Q: How does a small helical binder hold a surface where greasy side chains lie among charged groups and exposed backbone? The target is a GNAT family acetyltransferase from Sphingobacteriaceae.

Target: MPIHYCDKEFRISADRPSFMKGQFIFLNLGLKNKSSITMTNYNALYKKIPVETYLRLRKESGLSPKTEKAANIGLKNSVCEVLVLNQEQQAVGMGRMIGDGGCHCQITDVCVLPEFQGHGIGRIIMEKLKHFIDHELPDSCYISLIADGDAVHLYEKFGFQTTLPKSTGMAYQKKAE

Starting binder: DRQRRLLRGYKRHTEPEYAELLRRRAEFEEAVRRKREAGGGDAALSPEERAQIAKVRAIFDRKVKVYEELLREADQ

Structure prediction before any mutation:
Amino acid sequence: MPIHYCDKEFRISADRPSFMKGQFIFLNLGLKNKSSITMTNYNALYKKIPVETYLRLRKESGLSPKTEKAANIGLKNSVCEVLVLNQEQQAVGMGRMIGDGGCHCQITDVCVLPEFQGHGIGRIIMEKLKHFIDHELPDSCYISLIADGDAVHLYEKFGFQTTLPKSTGMAYQKKAE
Amino acid sequence: DRQRRLLRGYKRHTEPEYAELLRRRAEFEEAVRRKREAGGGDAALSPEERAQIAKVRAIFDRKVKVYEELLREADQ
């Protein structure tokens, strides 16, 4: 839902070394060649997201909950799934793409746990989703998403644009009684 | 079925990432070797540099293990 927490957990920040200890490793070995090493201690993987991981990531990122039944159905029908692991092999973020894989797809479920926001994880998720789009989806595929708050800036870097004024997003949430 | 196609796509994009990870590890180890040779062996590395090298090695080892597991699963 556009009015829910969905993308408020995304933080796109300038590359600044003061965010968190150990999130980016920089090593300069002092040689006259270009031997500096910069790397993240996160693994963003093309990997099937387990149902319990999906439910936990949504809940702990503050997104609206999904029932186990809904998740079991939905995760069988992804076009692409990205899971991000920290150095302790814990899932700390994800992203999904759904749709028919040909004419219409949607990026959804992009989230990063609050304590891991601000470290470029959202950018890494989008890099992997965009790579999949560029190499696996046919020309003319329309890929949409609902961007909340500051996450708009993340998506714009990957070529997504508002559809206004020609169209606007609309949503309906089916509620349990 | 759809899940098999999905997993084959994942493998196709994961394999180049694994290869690049291995290439980067080889580059890193060569840089360490060059620094040791330029400075007369282990004395060329401060205690802080040795600790950072160990951290980088541990990260590479964990990433390599993750990718090897992932690719093994994709073959099922």

A: It must cover the nonpolar patches while giving polar groups partners to replace the water they lose. All structures and binding effects here are computed, not measured.

Q: Could Tyr10→Lys/Ala31→His/Arg62→Thr in the binder weaken the interaction?

A: Yes, it likely weakens it. Tyr10, in the first helix, lies against target Tyr46, Lys47, Cys80 and Phe132 and hydrogen-bonds to the Glu81 backbone. Lysine keeps only Tyr46, a loss that may outweigh the new contacts of His31 and Thr62.

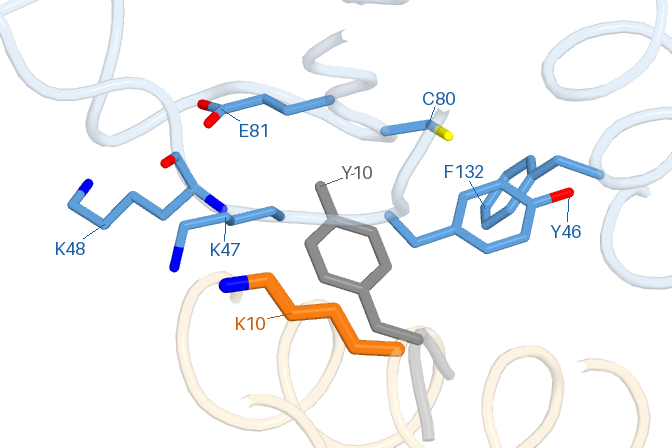
Tyr10→Lys near target Tyr46, Glu81 and Phe132, with the old side chain gray, the new one orange and target residues blue. These views use one predicted model apiece and draw its polar contacts as dashes; the discussion ignores those that don't recur across predictions.

Q: How does Tyr10→Phe/Gln52→Ile/Val66→Phe affect the favourability of binding?

A: It is predicted to go down. Without the hydroxyl, Phe10 loses the backbone hydrogen bond. In the second helix, Ile52 gains target Ile25 and Leu27, but Phe66 trades Leu45 for polar Asn43 and Gln89, plausibly poorer partners for a ring.

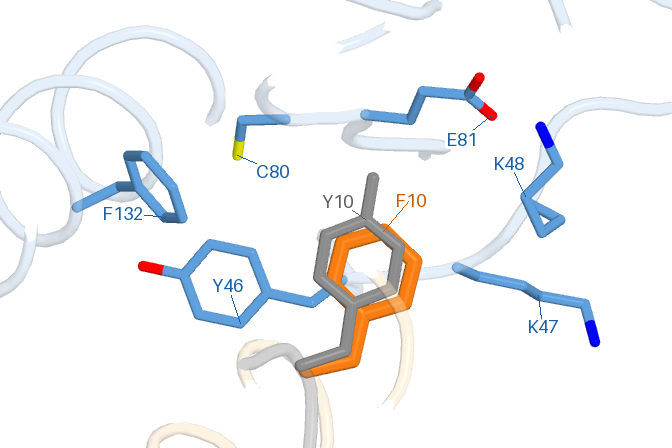
Tyr10→Phe near target Tyr46, Lys47 and Glu81.

Q: Would Glu17→Ile/Lys35→Leu/Lys63→Met bind less well than the best design so far?

A: Yes, far less well in the prediction, with no reliable pose. The nonpolar replacements cannot make Glu17's salt bridge to target Lys128, or the lysines' hydrogen bonds to the Leu29, Thr40 and Tyr42 backbone.

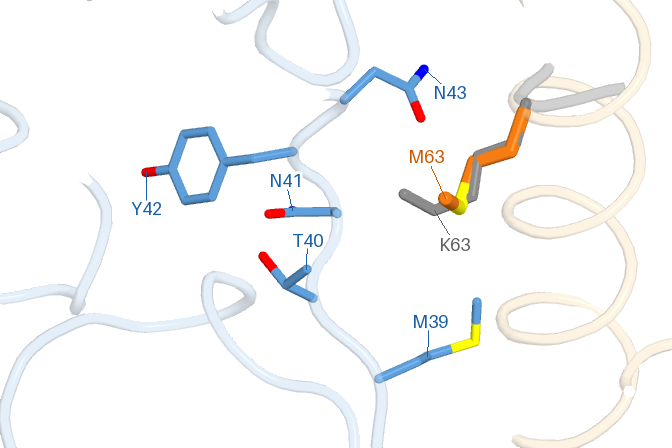
Lys63→Met, laid onto the earlier pose, near target Met39, Thr40 and Tyr42.

Q: Suppose someone swaps in Glu17→Ala/Arg24→Lys/Val66→Ile. Is that an upgrade?

A: No, a predicted downgrade. Ala17 gives up the salt bridge, and Lys24 misses arginine's hydrogen bond to the target's Thr38 backbone. Ile66 keeps Leu45 and adds Gln89, apparently too little compensation.

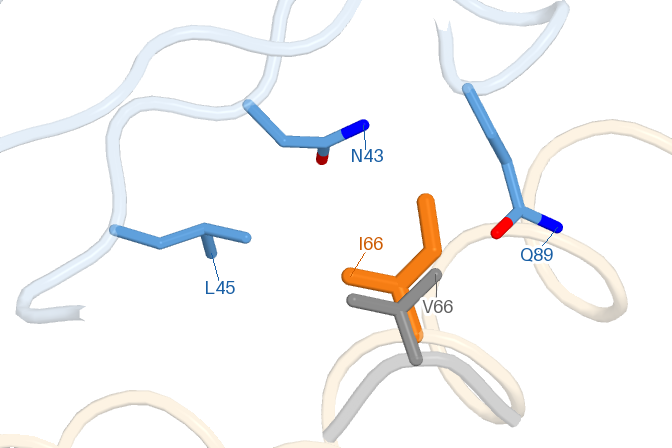
Val66→Ile near target Leu45 and Gln89.

Q: Does Arg2→Trp/Glu17→Gln/Val66→Ile improve binding, or is it a liability?

A: It's a large predicted liability, and the binder's placement becomes uncertain. The substitutions remove Glu17's charge and the arginine that bonds to the target's Asn77 backbone. Either could matter.

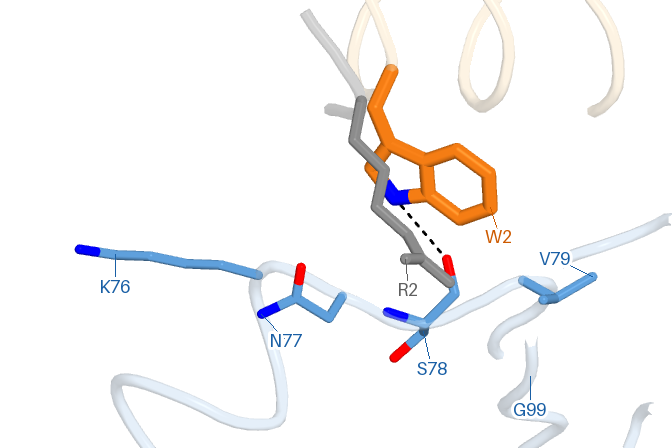
Arg2→Trp near target Lys76, Asn77 and Ser78.

Q: Could Gly9→Phe/Ala44→Gly/Lys63→Arg weaken the interaction?

A: Unlikely; it should stay similar, so the starting design stands. Phe9 reaches target Tyr46, Phe132 and Glu136, which glycine cannot, but neighbouring contacts slip. Arg63 keeps Met39 and Thr40 while losing Tyr42 and Asn43. Loop position 44 stays clear of the target.

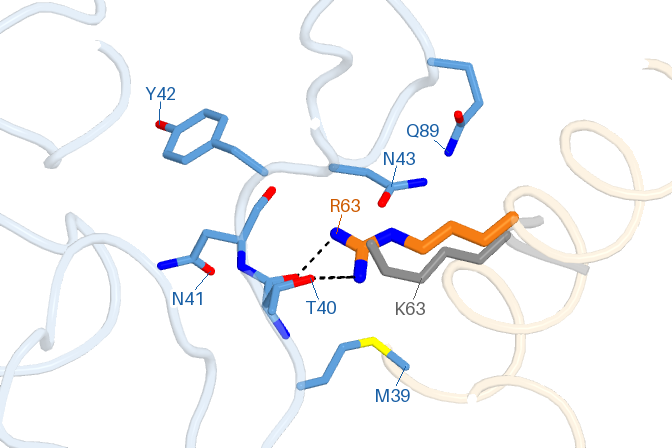
Lys63→Arg near target Met39, Thr40 and Asn43.

Q: What does Glu49→Gln/Ile53→Val/Lys63→Arg do to the favourability of binding?

A: It goes up in the prediction, and all three carry forward. Val53 rests on target Leu27 where isoleucine met Leu29, Arg63 retains the Thr40 backbone bond, and Gln49 only grazes the surface. These modest changes do not clearly explain the gain.

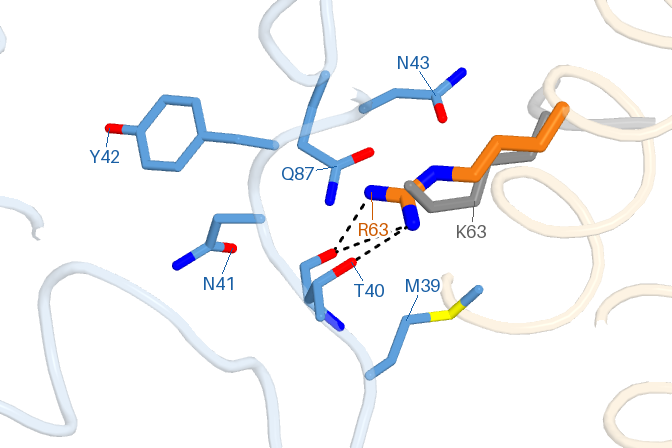
Lys63→Arg near target Thr40 and Asn43.

Q: Would Gln3→Arg/Gly9→Phe/Ser46→Thr bind less well than that design?

A: Yes, it is expected to. Arg3 loses glutamine's contact with target Lys48, perhaps through charge repulsion. Phe9 again finds Tyr46 and Phe132, but binder Tyr10 lets go of Cys80 and Phe132, so the rings may compete. Thr46, in the binder's loop, makes no lasting contact.

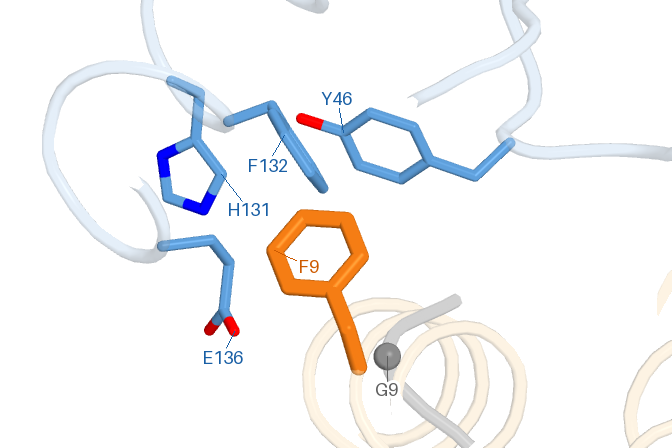
Gly9→Phe near target Tyr46, Phe132 and Glu136.

Q: Suppose Gly9→Phe/Tyr10→Asn/His13→Ala goes in. An upgrade?

A: Yes, a predicted upgrade, and the new best design so far. Asn10 and Ala13 touch only target Tyr46, surrendering hydrogen bonds to Glu81, His131 and Glu136, while Phe9 covers Tyr46, Phe132 and Glu136. Smaller neighbours may let its ring settle, though no substitution is tested alone.

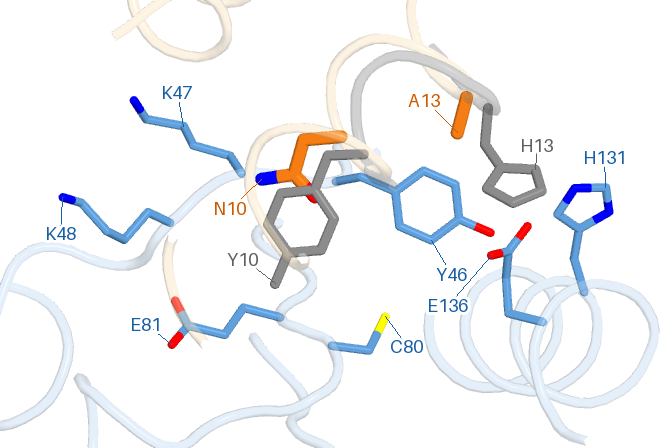
Tyr10→Asn and His13→Ala near target Tyr46, Glu81, His131 and Glu136.

Q: Is Leu6→Tyr/Arg24→Ser/Phe28→Tyr an improvement or a liability?

A: A large liability in the model, and the binder shifts. Leu6 fits against target Ser78, Cys80 and Glu81, whereas tyrosine keeps only Cys80. Ser24 loses the Thr38 bond, and Tyr28 leaves Leu27 and Ile37 for Phe26 and Leu31. The larger, more polar rings may fit badly.

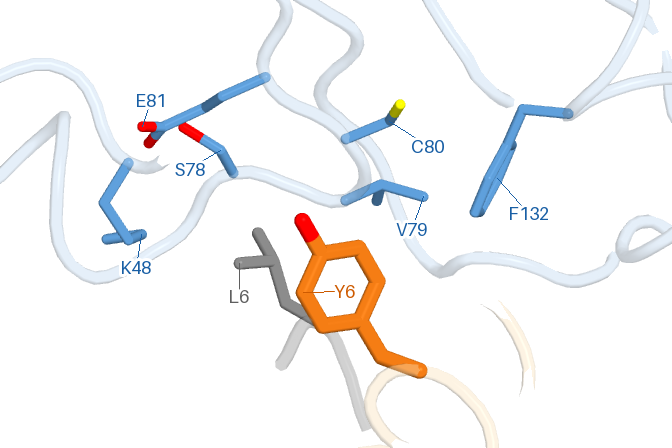
Leu6→Tyr near target Ser78, Cys80 and Glu81.

Q: Could Asn10→Asp/Arg12→Gln/Glu17→Phe weaken the interaction?

A: Yes, it likely weakens it greatly, and no dependable pose emerges. The charges that pair with target Glu136 and Lys128 both disappear, and Asp10 may bring a negative charge uncomfortably close to Glu81.

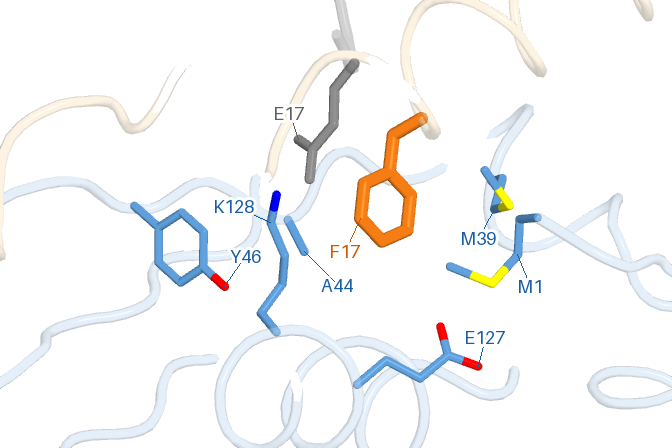
Glu17→Phe near target Tyr46, Glu127 and Lys128.

Q: How does the favourability of binding respond to Asn10→Tyr/Arg34→Glu/Leu70→Ala?

A: The prediction has it going down. Tyr10 regains its bond to target Glu81 and Glu34 pairs with Lys34, but Ala70 is too short to cover Leu45 and Lys47 as leucine does. Contacts at the binder's N-terminus also loosen. New polar bonds seemingly fail to repay the lost packing.

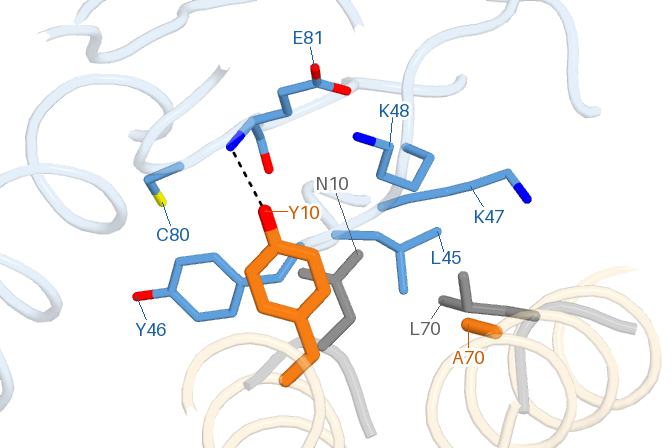
Asn10→Tyr and Leu70→Ala near target Leu45, Lys47 and Glu81.

Q: Would the Arg2→Leu/Phe9→Tyr/Glu17→Gln variant bind less well?

A: Yes, according to the model. Leu2 leaves target Asn77 and Ser78 for Glu136. Tyr9 hydrogen-bonds to Glu136 but loses Phe132, and Gln17 exchanges the Lys128 salt bridge for a probably weaker bond to Asn43.

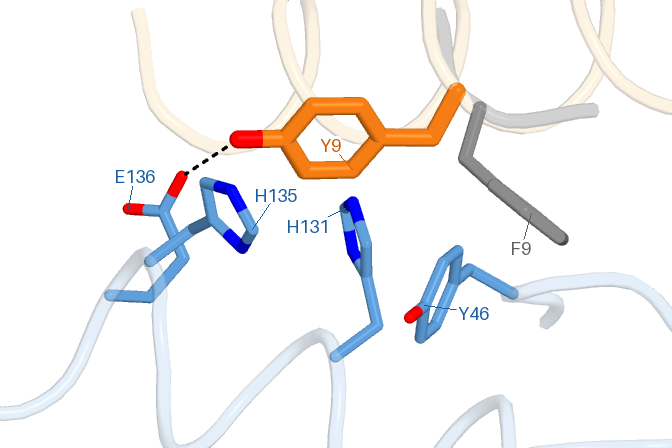
Phe9→Tyr, with the old binder laid onto the new pose, near target Tyr46, His131 and Glu136.

Q: Suppose someone tries Arg2→Asp/Glu17→Asp/Phe28→Trp. Would that be an upgrade?

A: No, a modelled downgrade. Asp17 keeps the salt bridge and Trp28 keeps target Leu27 and Ile37. The visible loss is at position 2, where short, acidic aspartate only brushes Lys76 and Asn77, making it the likeliest cause.

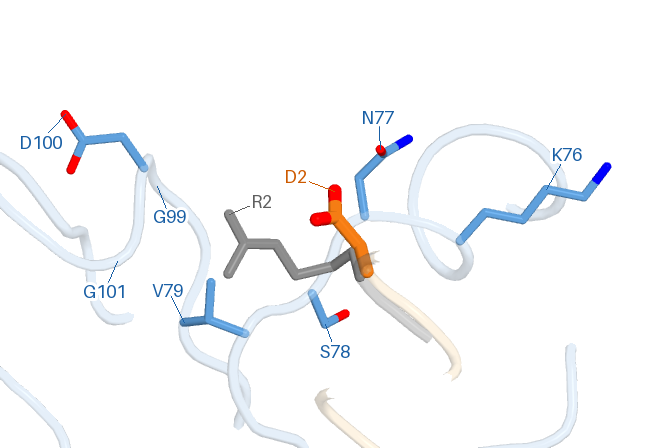
Arg2→Asp near target Lys76, Asn77 and Asp100.

Q: Does Arg2→Leu/Asn10→Ser/Ala31→Phe help binding or hurt it?

A: It is predicted to hurt. Phe31 spreads over target Leu27, Leu29 and Ile37, and Ser10 bonds to the Tyr46 backbone. However, Leu2 moves from Asn77 and Ser78 to Val79, and binder Leu6 loses Ser78 and Glu81, suggesting a less well seated helix end.

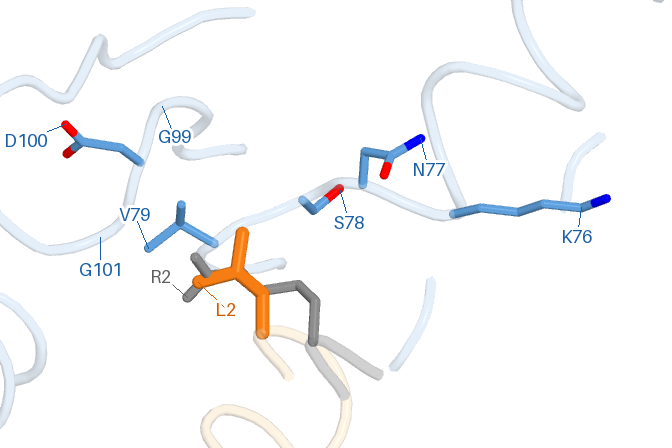
Arg2→Leu near target Asn77, Ser78 and Val79.

Q: Could Ala31→Leu/Arg63→Gln/Leu70→Ile weaken the interaction?

A: Unlikely; it should strengthen it, and all three are kept. Where alanine hardly reaches the target, leucine lies against Ser35, Ser36 and Ile37. Ile70 preserves the Leu45 and Lys47 contacts, while Gln63 gives up the Thr40 hydrogen bonds. The added nonpolar cover at position 31 may outweigh that loss.

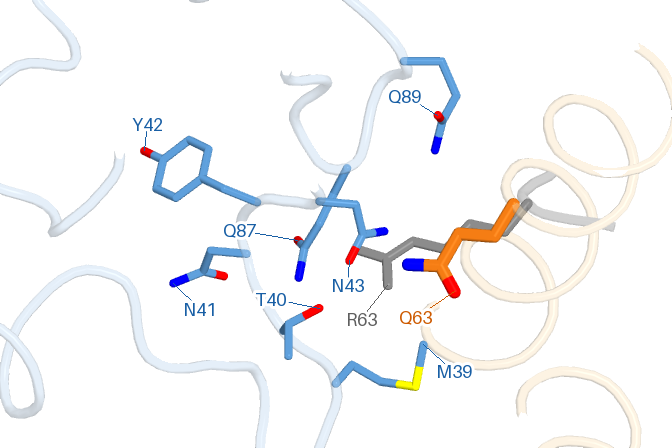
Arg63→Gln near target Met39, Thr40 and Gln89.

Q: How is the favourability of binding affected by Arg2→Lys/Arg24→Gln/Val56→Met?

A: It is essentially unaffected in the prediction, so nothing is adopted. Lys2 matches arginine's current contacts with target Asn77 and the Gly99 backbone. Gln24 loses the Thr38 bond, while Met56 adds Ile37 to valine's Leu27 and Met39, possibly offsetting it.

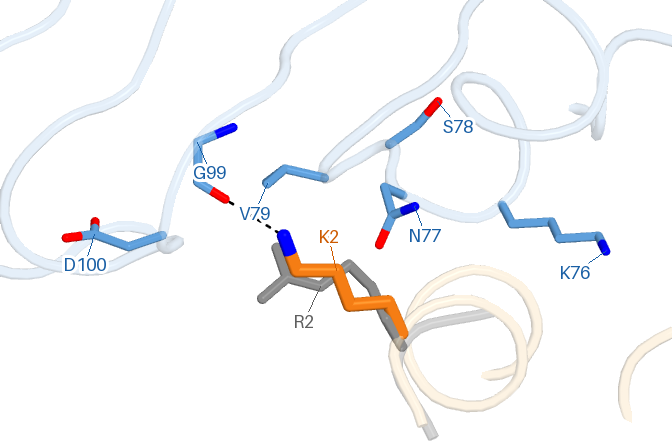
Arg2→Lys near target Asn77 and Gly99.

Q: Would Arg2→Glu/Leu6→Ala/Phe9→Thr bind less well than the best design so far?

A: Yes, that is the prediction. Glu2 cannot donate the bond to target Gly99, Ala6 falls short of Cys80 and Glu81, and Thr9 keeps only Phe132. All three thin out contacts at the same end of the helix.

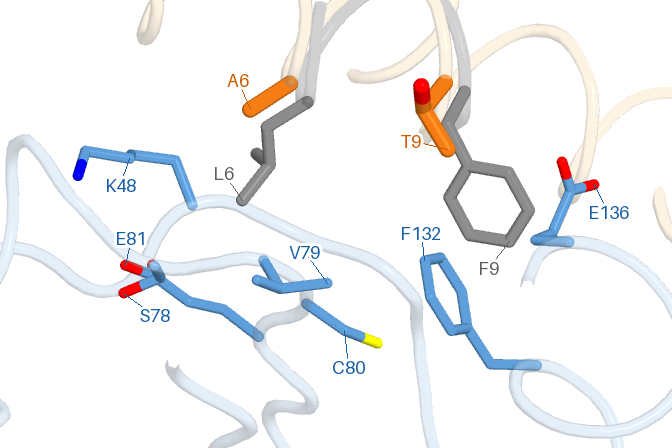
Phe9→Thr and Leu6→Ala near target Cys80, Glu81 and Phe132.

Q: Which design comes out best overall?

A: The one from the round that introduces Ala31→Leu/Arg63→Gln/Leu70→Ile. It also carries Phe9, Asn10, Ala13, Gln49 and Val53, and is predicted to bind far better than the start.

Final binder: DRQRRLLRFNKRATEPEYAELLRRRAEFEELVRRKREAGGGDAALSPEQRAQVAKVRAIFDRQVKVYEEILREADQ

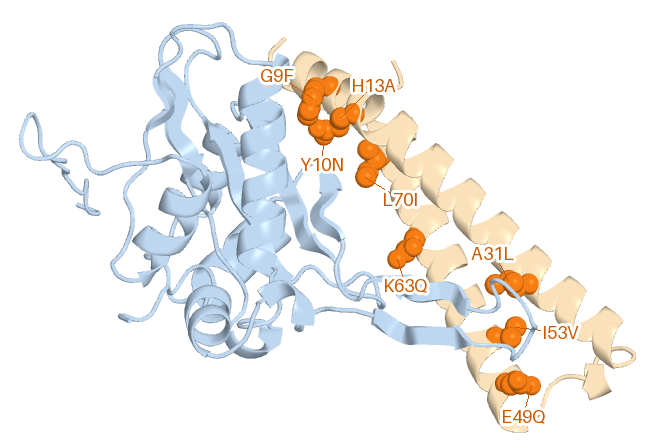
The final complex, with the target pale blue, the binder pale orange and side chains that differ from the start as orange spheres.

Q: What does this target want from a binder?

A: The predictions favor nonpolar cover along both helices. On the first, that means Leu6 against target Cys80, Phe9 against Tyr46 and Phe132 with smaller neighbours at 10 and 13, and Phe28 and Leu31 over Ile37. On the second, Val56, Ile59 and Phe60 cover target Met39, while Tyr67 and a branched side chain at 70 cover Leu45.

Around these, they favor a long, positive residue at binder position 2, Glu17 opposite target Lys128, and Arg12 opposite Glu136. Binder Lys35 holds the target's Leu29 backbone, and Glu69 and Glu73 pair with its Lys47. The hydrogen bonds from positions 24 and 63 appear more expendable.

They disfavor acidic or greasy residues at position 2, removing the charge at 17, shrinking 6 or 70 to alanine, and stripping several polar anchors together. Since every round combines substitutions, each single-position preference remains an inference.